The target was an SsgA family sporulation/cell division regulator.

Target sequence: MPRDPLPAPSDASLAATPTGGDEEGSTAAPAAVEEVLTMRIALGEEAVGEVSTRFRFDPQRPYEVLLTFHLGRPDEADWVFSRELLRDGLTTLSGQGDVKLWPAYCPCHGATLHVALESPHGSALLEVAKSKVQDWLDRTYAQVSEAAEASCGPTDAQLAALLAGGFPTD

Starting nanobody, numbered sequentially along the chain: QVQLQESGGGLVQAGGSLRLSCAASGNISSIYIMGWYRQAPGKEREFVAAIFSDGSTFYADSVKGRFTISRDNAKNTVYLQMNSLKPEDTAVYYCASGSGDYWGQGTQVTVSS

Folding the sequences together gives this model.
């Protein structure tokens, strides 16, 4: 029998702010860079489900990105990754702990990014078109360059959480 | 480039065991993950198990507790120990690198009831 494709994430250690409040930002702040991408479930033998996922970048927190899996569903799940971890995952194995990202090639779907998530409730393997993630990331770097991100620097707590490879938020 | 060679497939009775091997050769210094996929007739290829260069493993829920993936880093060979086999495990099993550029040719596993 097929399993639910994405388990509920465990509670995260606090190094990143949960998504909450104003999704569109204030008039005093640069706009977030958002895109909804269709990801595919790579686990299971039944027809592969699709997972509508929002990728969000807030220029006031340029070292991290927010992915909202199962967008608009009751099992919607937020995960925060470092922007560098996501960028690196497009070319090599990236992440530690509960999150792994790596590039792959699927004969059916071409060049892909794979995302492995672990939680107490189960595991999920998702894939997404590599070019679409790269295009979205390019937009984030056009807004806040890698050099500008480096001058901002995360706090020690943010760095520790991001080096753990990412985490769910509630 | 990278070549992947599978072995160990065959016919086995339900409840039996098989061990698959995948040897990697060529320019393998950048292979950070190796894994197994399978494809039954008329179905999409599905993920089975993966092992990362740091030794961590990841399994499809349908095989957890029955299959074990391991790696011999010195030989660049990945093993899939398959225990308690069921007829629904019947498929062509493919070894793949994590970059997705390299796939083995597949080895048939048939589990008879």
């Amino acid at each position: 029998m097929p399993r639910d494709p994405l388990p509920a994430p465990s509670d995260a250690s606090l190094a990143a702010t949960p998504t909450g409040g104003d999704e569109e930002g204030s008039t005093a702040a640069p706009a977030a860079v958002e895109e909804v991408l269709t990801m595919r479930i790579a686990l299971g033998e039944e027809a592969v489900g699709e997972v509508s996922t929002r990728f969000r970048f807030d220029p006031q927190r340029p070292y991290e990105v927010l992915l909202t899996f199962h967008l608009g569903r009751p099992d919607e799940a937020d995960w925060v990754f470092s922007r560098e971890l996501l960028r690196d995952g497009l070319t090599t194995l990236s992440g530690q702990g509960d999150v792994k990202l790596w590039p792959a090639y699927c004969p059916c779907h071409g060049a892909t990014l794979h995302v492995a998530l672990e939680s107490p409730h189960g595991s999920a393997l998702l894939e997404v078109a590599k070019s679409k993630v790269q295009d979205w990331l390019d937009r984030t770097y056009a807004q806040v360059s890698e050099a500008a991100e480096a001058s901002c620097g995360p706090t020690d707590a943010q760095l520790a959480a991001l080096l753990a490879g990412g985490f769910p938020t509630d | 480039q990278v070549q992947l060679q599978e072995s160990g497939g065959g016919l086995v009775q339900a409840g039996g065991s098989l061990r698959l091997s995948c040897a990697a050769s060529g320019n393998i210094s950048s292979i950070y993950i190796m894994g197994w996929y399978r494809q039954a007739p008329g179905k999409e290829r599905e993920f089975v198990a993966a092992i990362f260069s740091d030794g961590s493993t990841f399994y499809a829920d349908s095989v957890k507790g029955r299959f074990t993936i391991s790696r011999d880093n010195a030989k660049n060979t990945v093993y899939l120990q398959m225990n308690s086999l069921k007829p629904e495990d019947t498929a062509v099993y493919y070894c793949a690198s994590g970059s997705g550029d390299y796939w083995g040719q597949g080895t048939q596993v048939t589990v008879s009831s």

All structures and effects described here were computed by a prediction model, not measured, and real binding may differ.

The first candidate changed S to W at position 56 and F to R at position 58, both in CDR2, and was expected to reduce affinity. In the parent, S56 hydrogen-bonded to target K100, while F58 lay against target L43, A116, E118, S123, A124 and L125. The candidate could not be placed reliably on the target. Losing the hydroxyl or putting a charge on this largely nonpolar patch could each have been responsible. The starting design remained the parent.

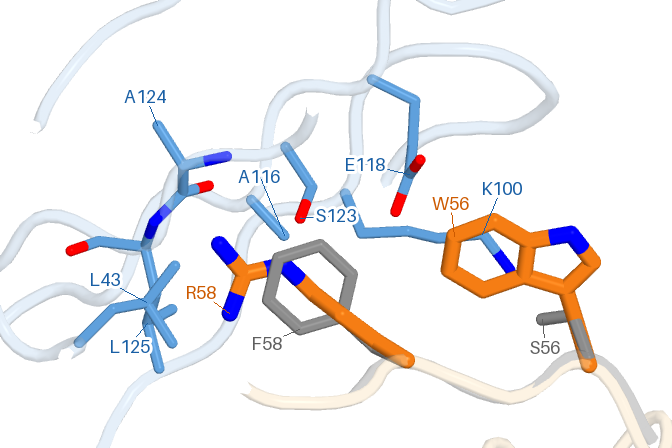
Binder edits S to W at position 56 and F to R at position 58, laid onto the parent's pose near target K100, E118 and L125, with old side chains gray, new ones orange and target residues blue. Only one of the repeated predictions is pictured each time, with dashes for its possible hydrogen bonds; a bond that most other predictions lack is treated as absent in the text.

Changing S to D at position 56 and S to K at position 99 was also expected to reduce affinity. Binder S99, in CDR3, had only grazed target P103, A104 and Y105. An aspartate at 56 might in principle have paired with target K100, but no dependable pose emerged to support this, and neither edit was kept.

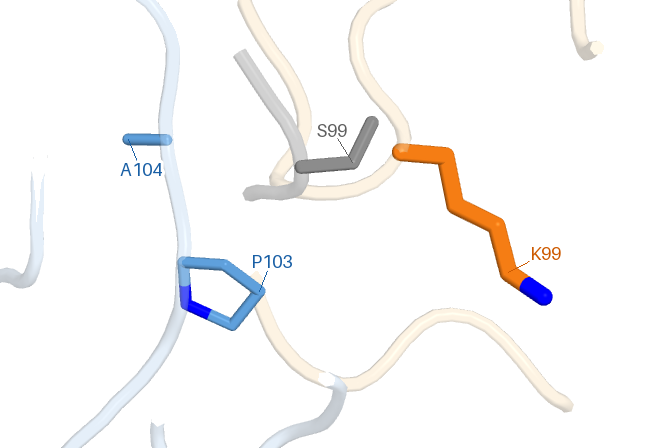
S to K at position 99, laid onto the parent's pose beside target P103 and A104.

Lower affinity was expected for Y to F at position 32 with S to A at position 53. Binder Y32, in CDR1, hydrogen-bonded to the backbone of target T91 and rested on T92 and L93, which S53 in CDR2 just brushed. Each edit removed a hydroxyl, but the binding mode became uncertain and the loss could not be assigned to either. Both were dropped.

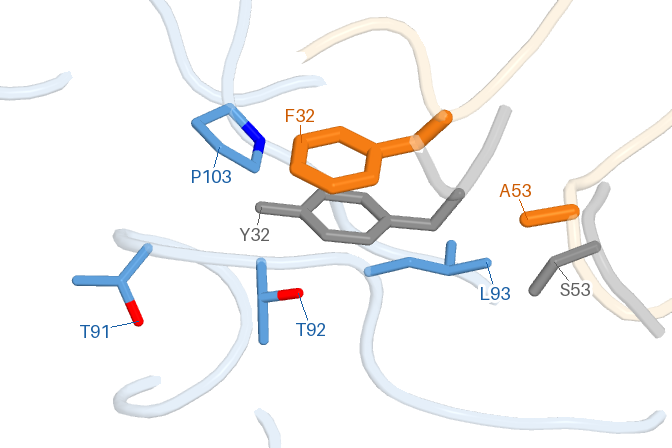
Y to F at position 32 and S to A at position 53, with target T91, T92, L93 and P103.

The next candidate combined Y to S at position 32 with F to Y at position 58, and was expected to reduce affinity. Serine removed the ring that had covered target T92 and L93, while tyrosine added a hydroxyl near the patch around target A116 and L125. Burying that polar group may have been costly, although the pose was too uncertain to tell. The parent was retained.

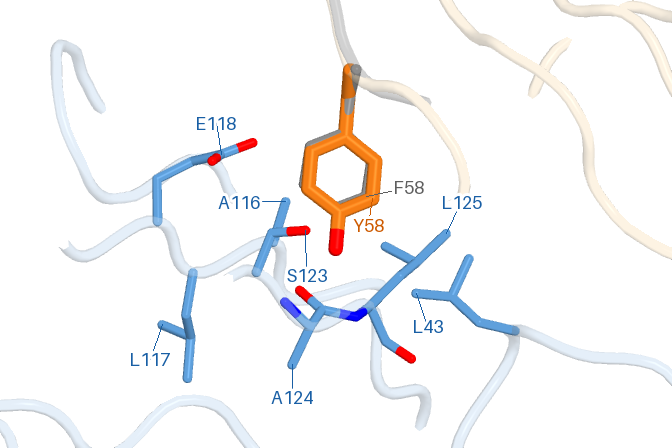
F to Y at position 58, with target L43, A116, E118 and L125.

With Y to R at position 32 and D to V at position 54, affinity was again expected to fall. Binder D54, in CDR2, had formed a salt bridge with target K100, which valine cannot make, and arginine brought a charge toward target L93. No reliable complex was predicted, and the pair was discarded.

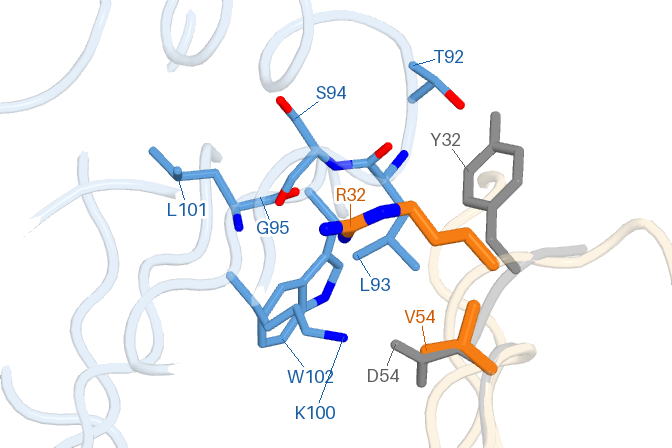
Y to R at position 32 and D to V at position 54, laid onto the parent's pose near target T92, L93 and K100.

Pairing F to R at position 58 with S to P at position 99 was expected to reduce affinity. The binder again lost the ring that had spanned the patch around target A124 and L125, and proline restricted the CDR3 backbone near target P103 to Y105. The model found no convincing placement, and the edits were not adopted. A second loss with R58 suggested that arginine suited this patch poorly.

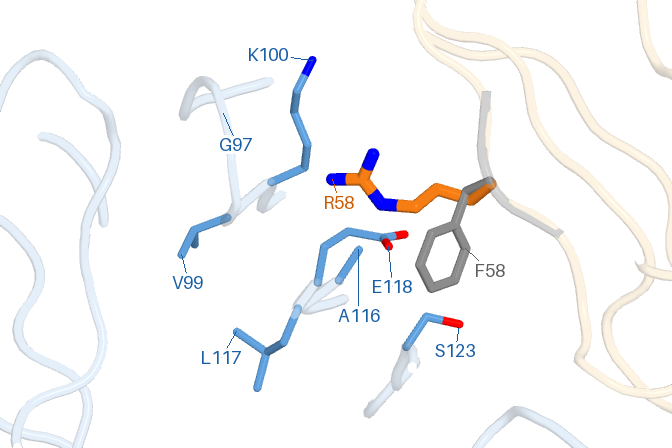
F to R at position 58, laid onto the parent's pose near target K100, A116, E118 and S123.

The CDR3 edits G to S at position 98 and S to N at position 99 were expected to leave affinity about unchanged. Binder G98 had skimmed target W102, P103 and A104, and serine still skimmed W102 and P103. N99 held no steady contact, and framework F47 lost its packing against target L43. These small polar residues apparently added little, and the parent stayed the same.

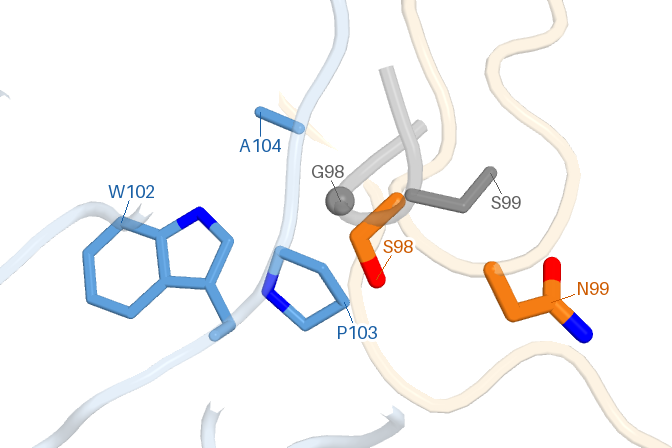
G to S at position 98 and S to N at position 99, with target W102, P103 and A104.

Reduced affinity was expected from F to I at position 58 together with D to L at position 101. Binder D101, in CDR3, had made only slight contact with target Y105. Isoleucine kept position 58 hydrophobic but lacked the flat ring, so shape may have mattered as well as polarity. The pose was unresolved, leucine could also have contributed, and neither edit was carried forward.

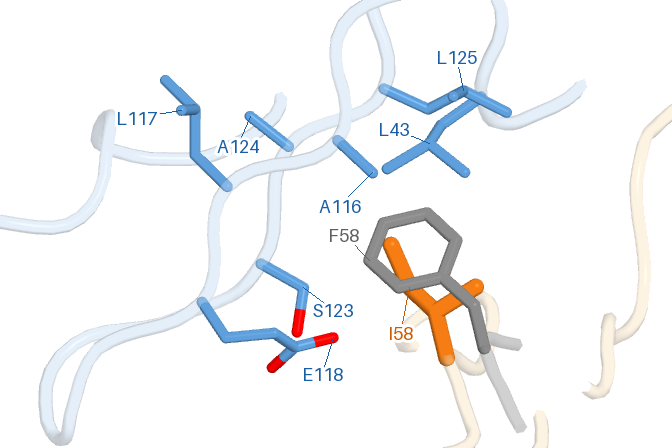
F to I at position 58, with target L43, A116, E118 and L125.

A candidate with Y to F at position 59 and G to R at position 100 was expected to reduce affinity. Both binder residues had been marginal, with Y59 of CDR2 near target S123 and G100 of CDR3 near target P103 to Y105. These light contacts did not explain why a credible pose was lost, though arginine may have crowded the loop. The starting design remained the parent.

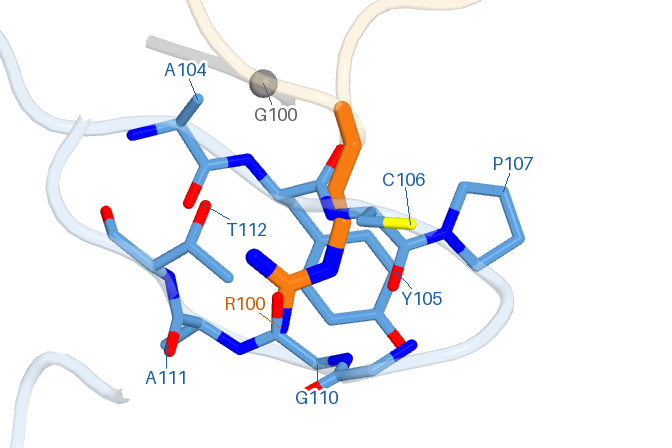
G to R at position 100, laid onto the parent's pose near target A104, Y105, C106 and P107.

Two CDR1 edits, Y to F at position 32 and I to V at position 33, were expected to enhance affinity. F32 gave up the hydrogen bond to target T91, kept T92 and L93, and extended its packing to W102 and P103. V33 lay against target W102, as isoleucine had. Because F32 had fared worse alongside A53, its effect evidently depended on the accompanying edit, and the smaller valine may have let the ring settle. This candidate became the parent.

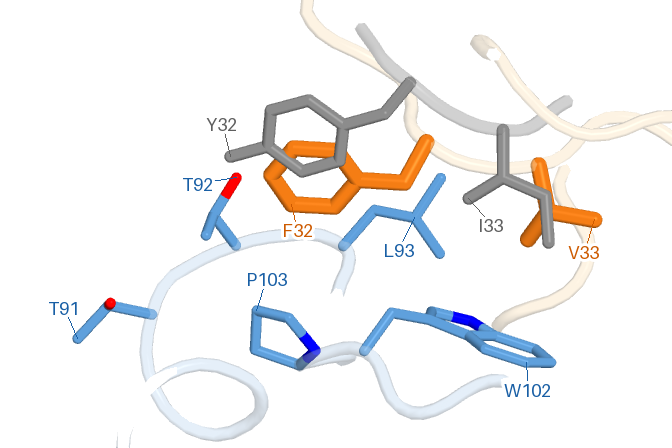
Y to F at position 32 and I to V at position 33, with target T91, T92, L93, W102 and P103.

Changing F to E at position 32 and V to T at position 33 was expected to reduce affinity sharply. The edits placed a charge and a hydroxyl where nonpolar side chains had met target L93, W102 and P103, and the binder no longer had a well-defined pose. This surface probably could not repay the cost of stripping water from those groups. F32 and V33 were retained.

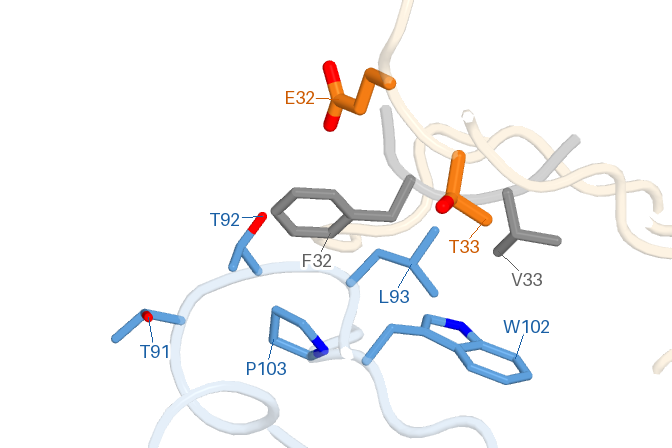
F to E at position 32 and V to T at position 33, with target L93, W102 and P103.

Higher affinity was expected for F to P at position 32 with S to D at position 99. Proline kept only target L93 from the ring's contacts, and the light contact at binder position 99 moved from target A104 and Y105 to P103. The pose shifted: binder V33 reached target L93, framework Y37 hydrogen-bonded to target H114, and framework E44 formed a salt bridge with target R40, while binder F47 left target L43. The gain may have come from this repositioning, since the edited residues themselves touched little. Both edits entered the parent.

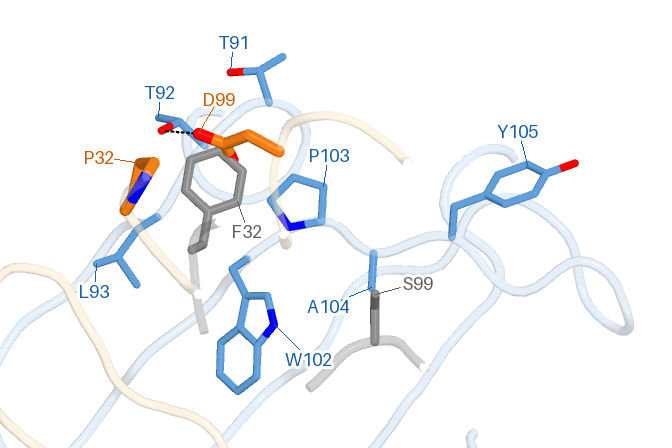
F to P at position 32 and S to D at position 99, with target L93, W102, P103 and Y105.

The edits G to M at position 98 and D to G at position 101 were expected to enhance affinity greatly. Where glycine had made only glancing contacts, M98 packed against target W102 and hydrogen-bonded to it through its own backbone. G101 gave up the aspartate's packing on target Y105. The pose moved again, bringing binder F58 onto target L117, the binder Y59 backbone into a hydrogen bond with target S123, and framework D61 against target G122. The contacts just gained by binder V33, Y37 and E44 were lost. Methionine's flexible, nonpolar chain plausibly suited the tryptophan ring, but its share could not be separated from that of G101. This became the parent.

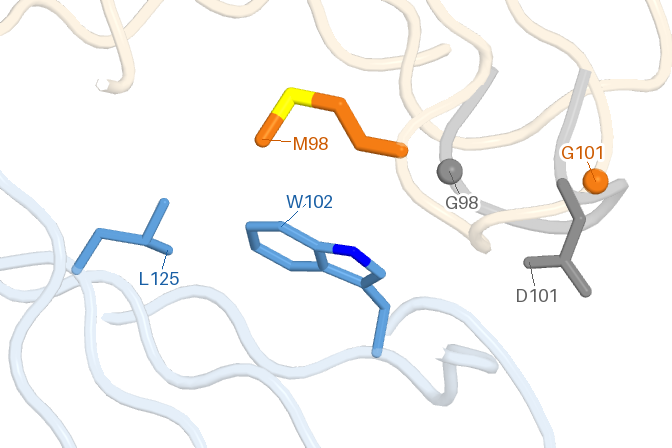
G to M at position 98 and D to G at position 101, with the previous binder laid onto the new pose near target W102 and L125.

A large reduction in affinity was expected from F to Q at position 58 with D to S at position 99. In the parent, F58 covered target A116, L117, E118, S123 and A124, and D99 shared a backbone-to-backbone hydrogen bond with target Y105. The candidate had no trustworthy pose and was set aside. Serine could in principle make the same backbone bond, which pointed to the lost ring without isolating it.

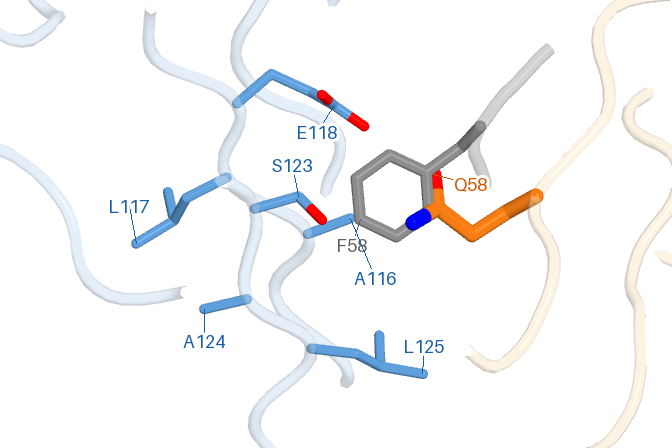
F to Q at position 58, with target A116, L117, E118, S123 and A124.

Changing F to L at position 52 and D to V at position 99 was expected to reduce affinity substantially. In CDR2, L52 still met target L93, K100 and W102, while V99 exchanged the backbone bond to target Y105 for packing on P103. In a shifted pose, binder M98 took over that bond and reached target H114, and binder V33 regained target L93. However, binder F58 lost target L117, S123 and A124, which may have outweighed those gains. The parent was kept.

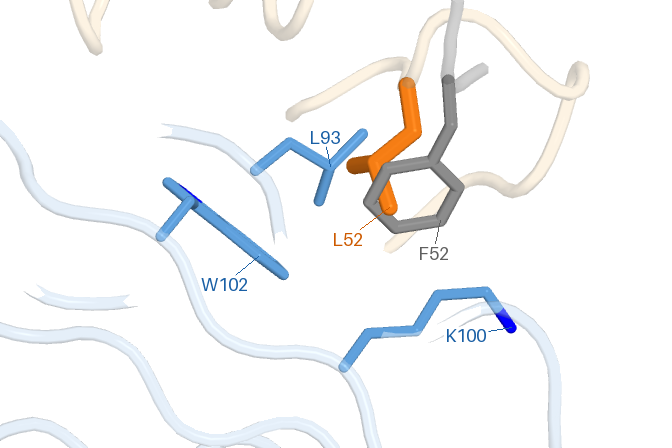
F to L at position 52, with target L93, K100 and W102.

The best design overall carried P32, V33, M98, D99 and G101. Its interface was predicted with confidence, and its affinity was expected to be far higher than that of the starting nanobody.

Final sequence: QVQLQESGGGLVQAGGSLRLSCAASGNISSIPVMGWYRQAPGKEREFVAAIFSDGSTFYADSVKGRFTISRDNAKNTVYLQMNSLKPEDTAVYYCASMDGGYWGQGTQVTVSS

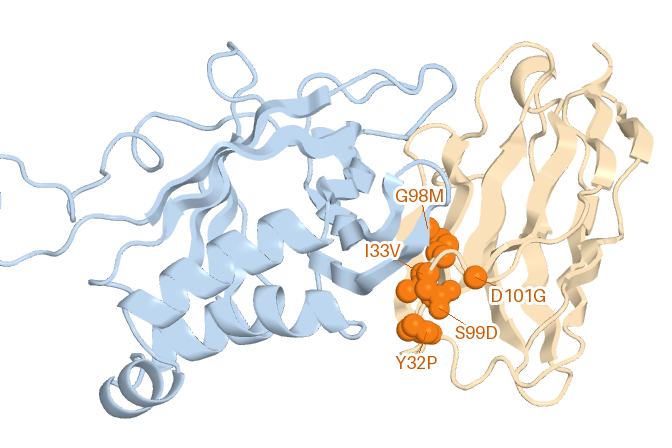
The whole final complex, with the target pale blue, the binder pale orange and side chains that differ from the start as orange spheres.

Taken together, the predictions favored nonpolar coverage of two target patches. Around target L93 and W102, this came from compact binder residues at 32 and 33, phenylalanine at 52 and methionine at 98. Along target A116 to E118 and S123 to L125, it came from F58 and framework F47. Polar contacts bordered these patches: binder D54 and K64 formed salt bridges with target K100 and E118, binder Y59 and D61 hydrogen-bonded to target S123, and the backbone at 98 and 99 bonded to target W102 and Y105. Framework K43, E44 and E46 added contacts around target G44 to A47.

The predictions argued against replacing F58, even with tyrosine or isoleucine, and against charged or small polar residues at 32. Candidates that replaced F52, D54 or S56, or that gave up D99 once it was in place, also fared worse. Because every edit was tested in a pair, these preferences were inferences, best supported at position 58, where every substitution accompanied an expected loss of affinity.